# Designing a minibinder against peptide deformylase

The starting design is a 69-residue helical minibinder that rests its first helix, third helix and C-terminal tail against peptide deformylase from *Pediococcus pentosaceus*.

Target sequence: MIKMNDITRDGNPVLRKRAEKLTFPLDPKYLKVADEMMEYLKNSQDPAIAEKYHLRAGVGLAAPQIGLSIQMASVLVPGPDNTIDLEETLVNPVIVSQSVQIAALEEGEGCLSVDKDVPGYVPRHDRITVRYQTLDGEEKTIKLRDYPAIVCQHEIDHLKGTLFYDHINKENPLDIEDNAILIG

Starting design: GDPLASREERRRLNRRFQRYLSRANGDPEGLRLVREFERLMNKPRITMREFREAVRIYRQFHKLFPFYL

The two are predicted to dock like this:
């Protein structure tokens, strides 16, 4: 079970490396890692489990955040009425298309690996198309917009060694394109 | 009276808040904020003033129960 002490924190070099592309079939240890990453997200979003183990609630987790420099990220985005808007583990993800339209979370972004709040808008593409492989090696393409698109861009950045605050305007943290869509 | 809030903006706010609802389970302050938010969102129409209040409630809730990306 992944716990908060297993989460790599900002300052650790692994978060700044470009992660290694995985080849198929995956080593069974990486299948176990994928299961544990998604388990973390599910546990972190369950109030009883998160309180018991003091977990921060996550909608995404990239392998570098548990100390593994590999191109794997899990996302679990809840939707309305206890539905799931997106549940996926992305292997070797690539953004193959992105909108000109910019969006950002109105409240900024937070990261399991960044202990202090870093205020400011994080400019993202409102719509993206992601090509990735499943754990079985099947190639898939998914089109995303708004909140799920922002989550996936955040996680894919981790695989490139980029942290969310790298995108914030340092002089004017609330400076963003006039036509940006602010998403809550 | 006050101008009415956009139906689209109200739906987007409600969808954002719906992501967090289960996070309030077992937390009295969280449940209070959910009740206040739902009171506003269950009205047939809301004013811009009421919409800004719903946004304020959402922001308070987000501070108590943030999601980390």

On the binder's first helix, R16 and R19 form salt bridges with target E106 and D85, respectively. The third helix faces target E106 and E107, while the tail, F67 to L69, lies among target residues including V59, L112 and H154. All structures and outcomes here come from computation, not from measurement.

## R16W

Does R16W make the binder hold the target better? Yes, predicted binding goes up. The first-helix arginine pairs with target E106 and touches G184. Tryptophan gives up the salt bridge but lies against both residues, as well as target L182 and I183, so broader packing probably outweighs the lost charge pair. This variant becomes the working design.

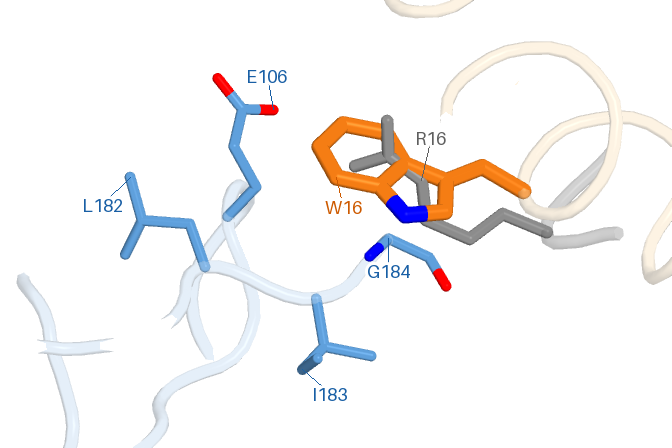
R16W beside target E106, L182, I183 and G184, with the old side chain gray, the new one orange and target residues blue. Here and below, any dashes link polar atoms that lie close in one sampled model; some don't hold up in repeat predictions, and the text doesn't count them.

## R19L

Before R19L goes on an order sheet, does it hurt binding? Yes, predicted binding suffers badly. This first-helix arginine bridges to target D85, hydrogen-bonds to the P78 backbone and touches Y147. Leucine can form neither bond, a likely cause, though the variant's placement is too uncertain to describe new contacts. R19 stays.

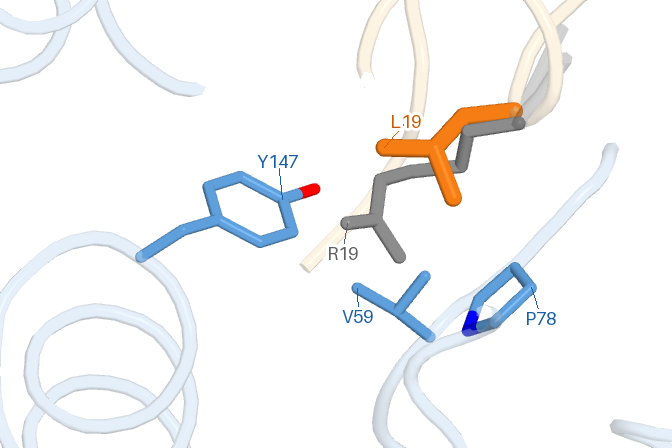
R19L near target V59, P78 and Y147, with the old binder laid onto the new pose.

## D2N

What is the verdict on D2N? Unfavorable, with weaker predicted binding. Neither residue at this loop position keeps contact with the target, and scattered packing shifts elsewhere offer no clear explanation. D2 stays.

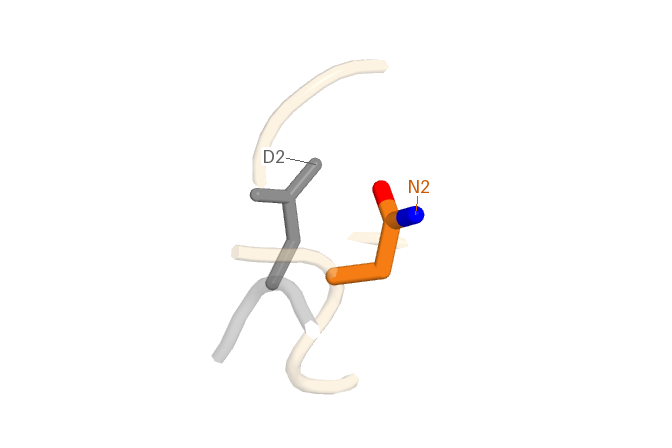
D2N, with no target residue close enough to draw.

## H62N

Is binding gained or reduced with H62N? Sharply reduced, in the prediction. Histidine on the third helix rests against target E107, whereas asparagine hydrogen-bonds to it. The bond may be a poor replacement for ring packing, though that hardly explains so large a drop. The substitution is discarded.

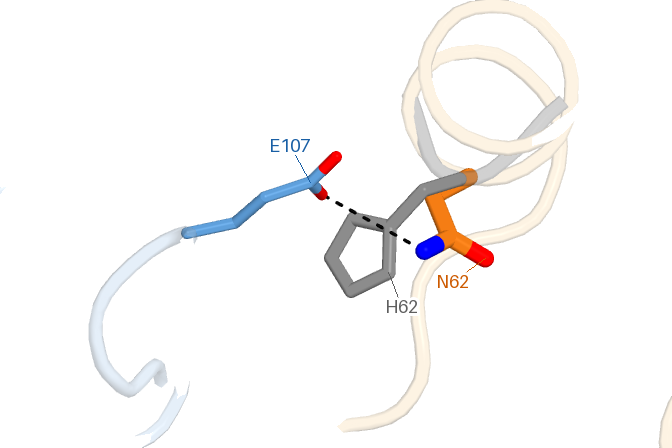
H62N beside target E107.

## L69V

If L69V is made, is the result a stronger or weaker binder? Weaker, as modelled. The terminal leucine nestles among target V59, L105, E109, I150, V151 and H154. Valine keeps the backbone hydrogen bond with target G110 but packs only against V151 and H154, apparently too short to fill the pocket. L69 stays.

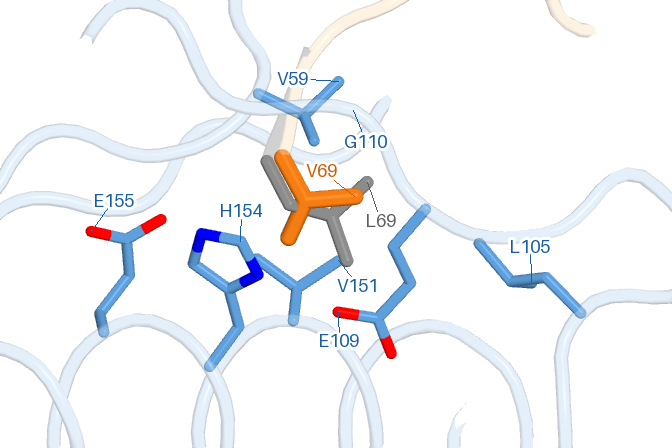
L69V among target V59, L105, G110, V151 and H154.

## L69Y

Is the L69Y variant a weaker or stronger partner? Apparently neither, by prediction. Tyrosine retains much of leucine's packing, loses target E109 and I150, and adds hydrogen bonds with target Q65, L112, Y147 and H154, mostly through its backbone. Gains and losses may cancel, and the working design keeps leucine.

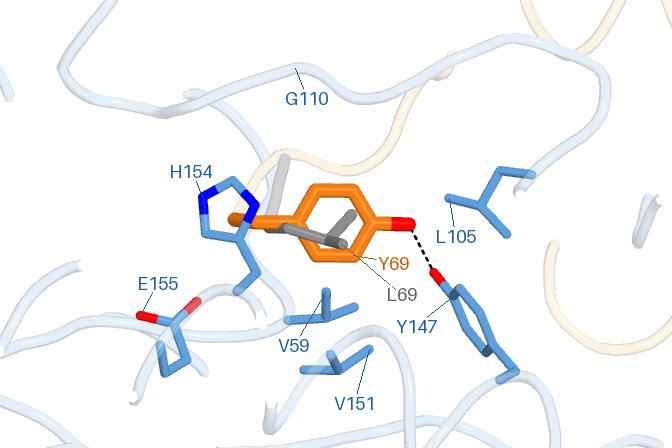
L69Y among target V59, L105, Y147, V151 and H154.

## F67E

Does F67E improve binding? No, the variant is predicted to bind worse. The tail's phenylalanine covers target Q45, A57, V59 and P78. Glutamate keeps only V59 and adds a hydrogen bond to target Y147. A charge probably suits this largely nonpolar patch poorly, and F67 stays.

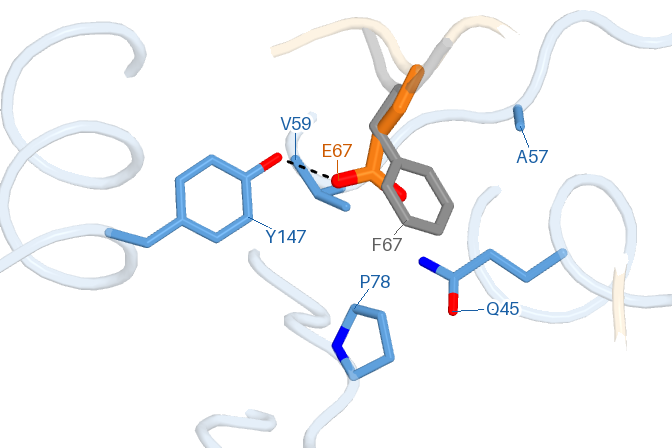
F67E among target Q45, A57, V59, P78 and Y147.

## W16V

Would ordering W16V cost any binding? Yes, the computed loss is large. Tryptophan spans target E106 and L182 through G184, but valine reaches only G184, suggesting that a small hydrophobic group is not enough. Binder R12 also comes close to the like-charged target R145. W16 stays.

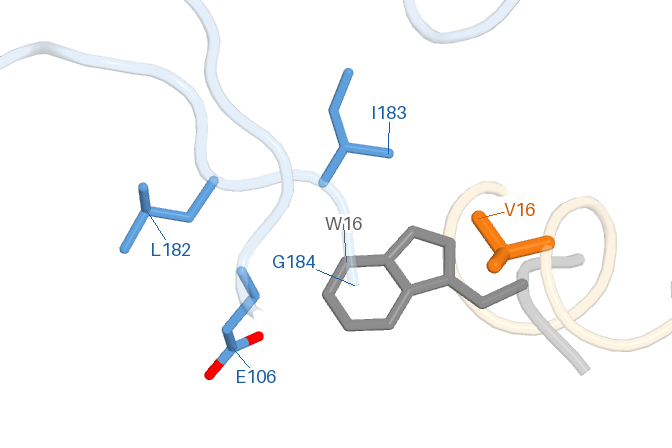
W16V beside target E106, L182, I183 and G184.

## M41I

How does M41I fare? It is neutral, with predicted binding essentially unchanged. Neither methionine nor isoleucine at this second-helix position makes lasting contact with the target, which fits the result. M41 is retained.

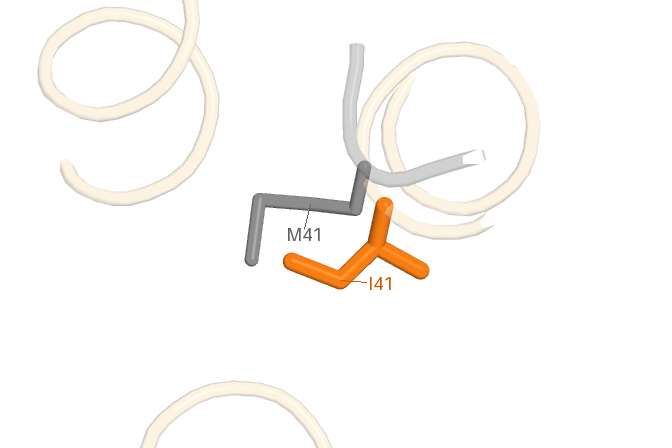
M41I, with no target residue within drawing range.

## H62R

Does H62R gain or lose binding? It gains slightly, as computed. Arginine preserves histidine's packing against target E107 and adds salt bridges to both E106 and E107. Positive charge plausibly suits this acidic loop, although binder R19 loses its bonds to target P78 and D85, which may limit the benefit. H62R joins the working design.

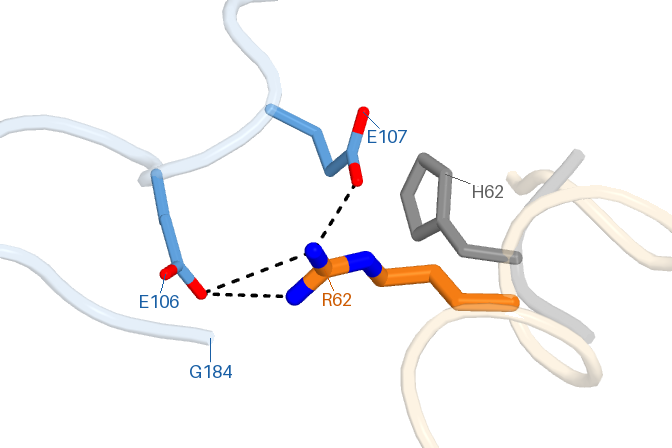
H62R beside target E106, E107 and G184.

## S22R

With S22R, would you call the binder stronger or weaker? Slightly stronger, by prediction. Serine on the first helix only grazes target P47 and N82. Arginine lies against N82 and hydrogen-bonds to it, so its longer reach may help. S22R is carried forward.

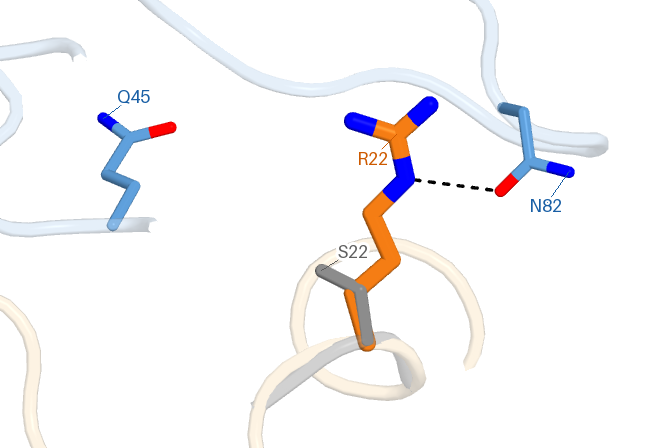
S22R near target Q45 and N82.

## N25E

Does N25E make a weaker or stronger partner? Neither, it appears from the modelling. The loop asparagine skims target P47, and glutamate settles more fully against it. Proline offers the new charge no partner, perhaps explaining the lack of benefit. N25 stays.

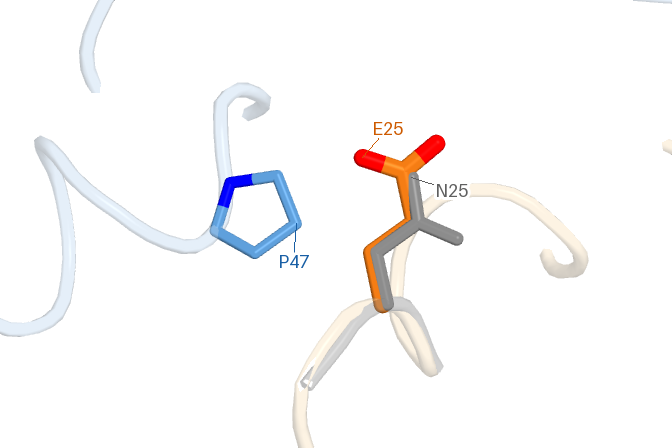
N25E beside target P47.

## R22L

Does R22L help the binder hold on? No, predicted binding stays about the same. Leucine still rests on target N82 but cannot make arginine's hydrogen bond, suggesting that the bond contributes little. The working design keeps R22.

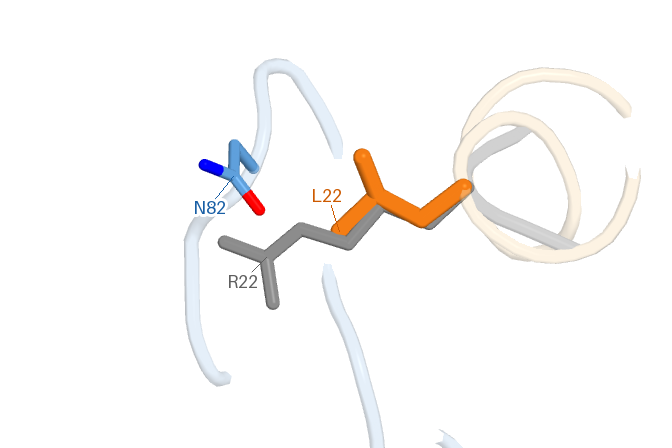
R22L beside target N82.

## R22H

Before ordering R22H, should we expect it to hurt? No, it is computed to be essentially neutral. Histidine trades the contacts with target N82 for a hydrogen bond to the target's Q45 backbone and packing against P78. This position seems to accept different partners, and R22 remains.

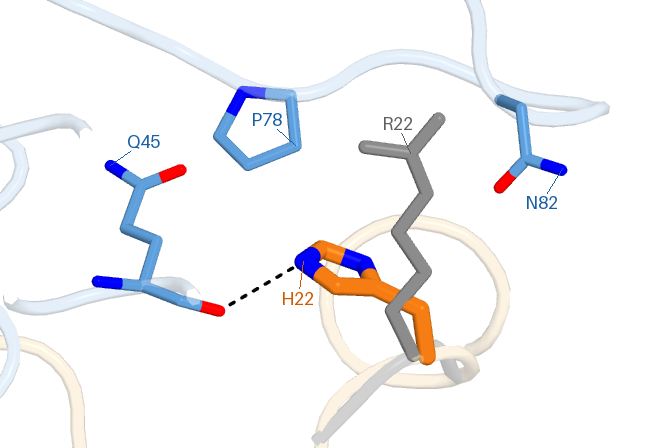
R22H among target Q45, P78 and N82.

## W16R

What is the verdict on W16R, which restores the starting residue? Unfavorable: modelled binding weakens. In the working design, tryptophan touches target I183 and G184. Arginine touches only G184 and does not recover its original salt bridge to target E106. This again points to the value of the broad ring, and W16 stays.

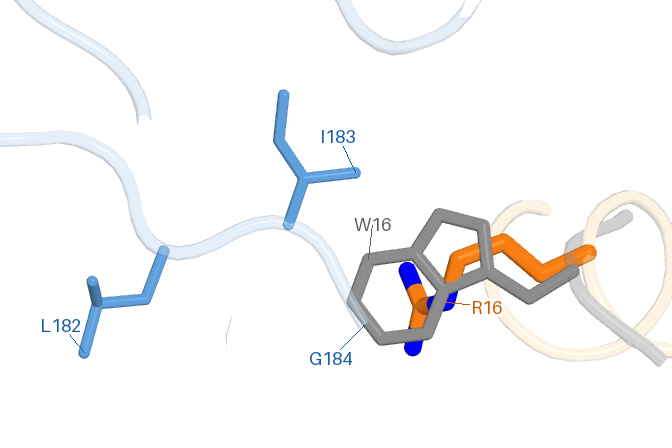
W16R beside target L182, I183 and G184.

## Y58F

Is binding gained or reduced with Y58F? A little is gained, in the prediction. The third-helix tyrosine leans on target G184 and hydrogen-bonds to its backbone, while phenylalanine, lacking the hydroxyl, only brushes it. The benefit may be indirect: binder W16 now meets target Y147, and binder R19 moves its hydrogen bond from the target's G184 backbone to that of P78. Y58F enters the working design.

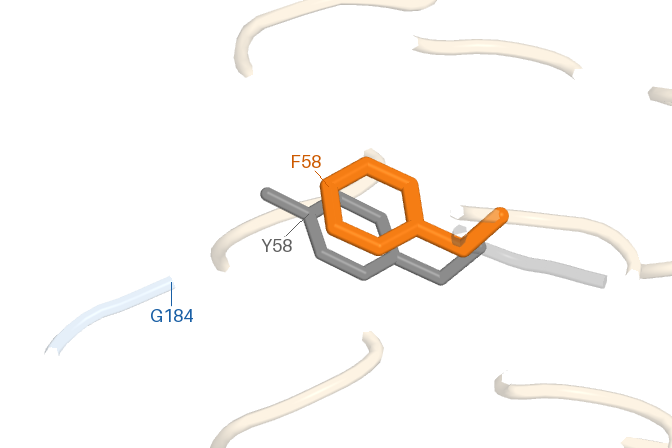
Y58F beside target G184.

## W16K

If W16K is made, is the binder stronger or weaker? Weaker, as computed. Tryptophan contacts target Y147, I183 and G184, whereas lysine scarcely reaches G184. A flexible, charged chain seems unable to replace the ring's surface, and W16 stays.

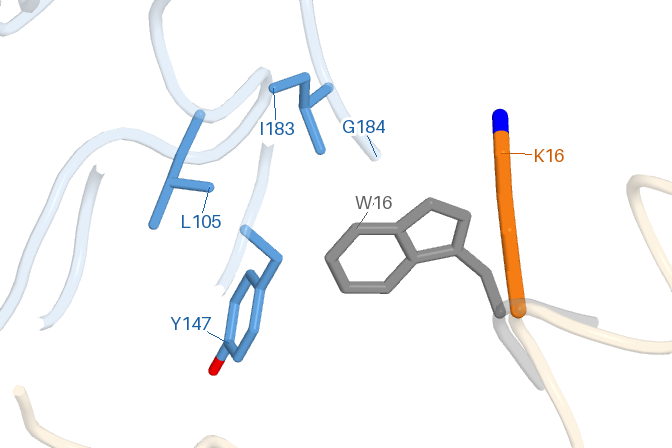
W16K near target L105, Y147, I183 and G184.

## The resulting design

The best design carries R16W, S22R, Y58F and H62R. It is predicted to bind far better than the starting design, with a confidently modelled interface.

Final sequence: GDPLASREERRRLNRWFQRYLRRANGDPEGLRLVREFERLMNKPRITMREFREAVRIFRQFRKLFPFYL

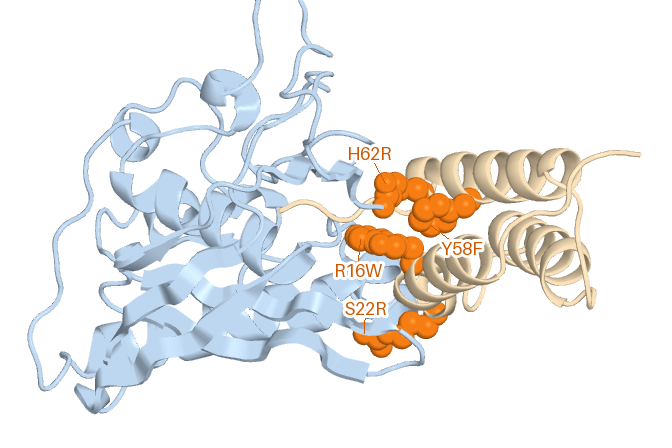
The whole final complex, with the target pale blue, the binder pale orange and side chains that differ from the start as orange spheres.

## What this target wants from a binder

On the binder's first helix, the predictions favor tryptophan at position 16, against target I183 and G184, and arginine at 19, within reach of target P78 and D85. Position 22 is permissive: arginine slightly outperforms serine, and leucine and histidine do about as well as arginine.

On the third helix, they slightly favor arginine at 62, facing the target's acidic E106 and E107, and phenylalanine over tyrosine at 58. In the tail, they favor a nonpolar ring at 67 and a pocket-filling leucine or tyrosine at 69. Binder R59 and Y68 also contact the target, but their preferences are untested.

The predictions argue against small or positively charged residues at binder position 16, leucine at 19, asparagine at 62, glutamate at 67 and valine at 69. They also disfavor D2N, so even substitutions away from the interface deserve checking.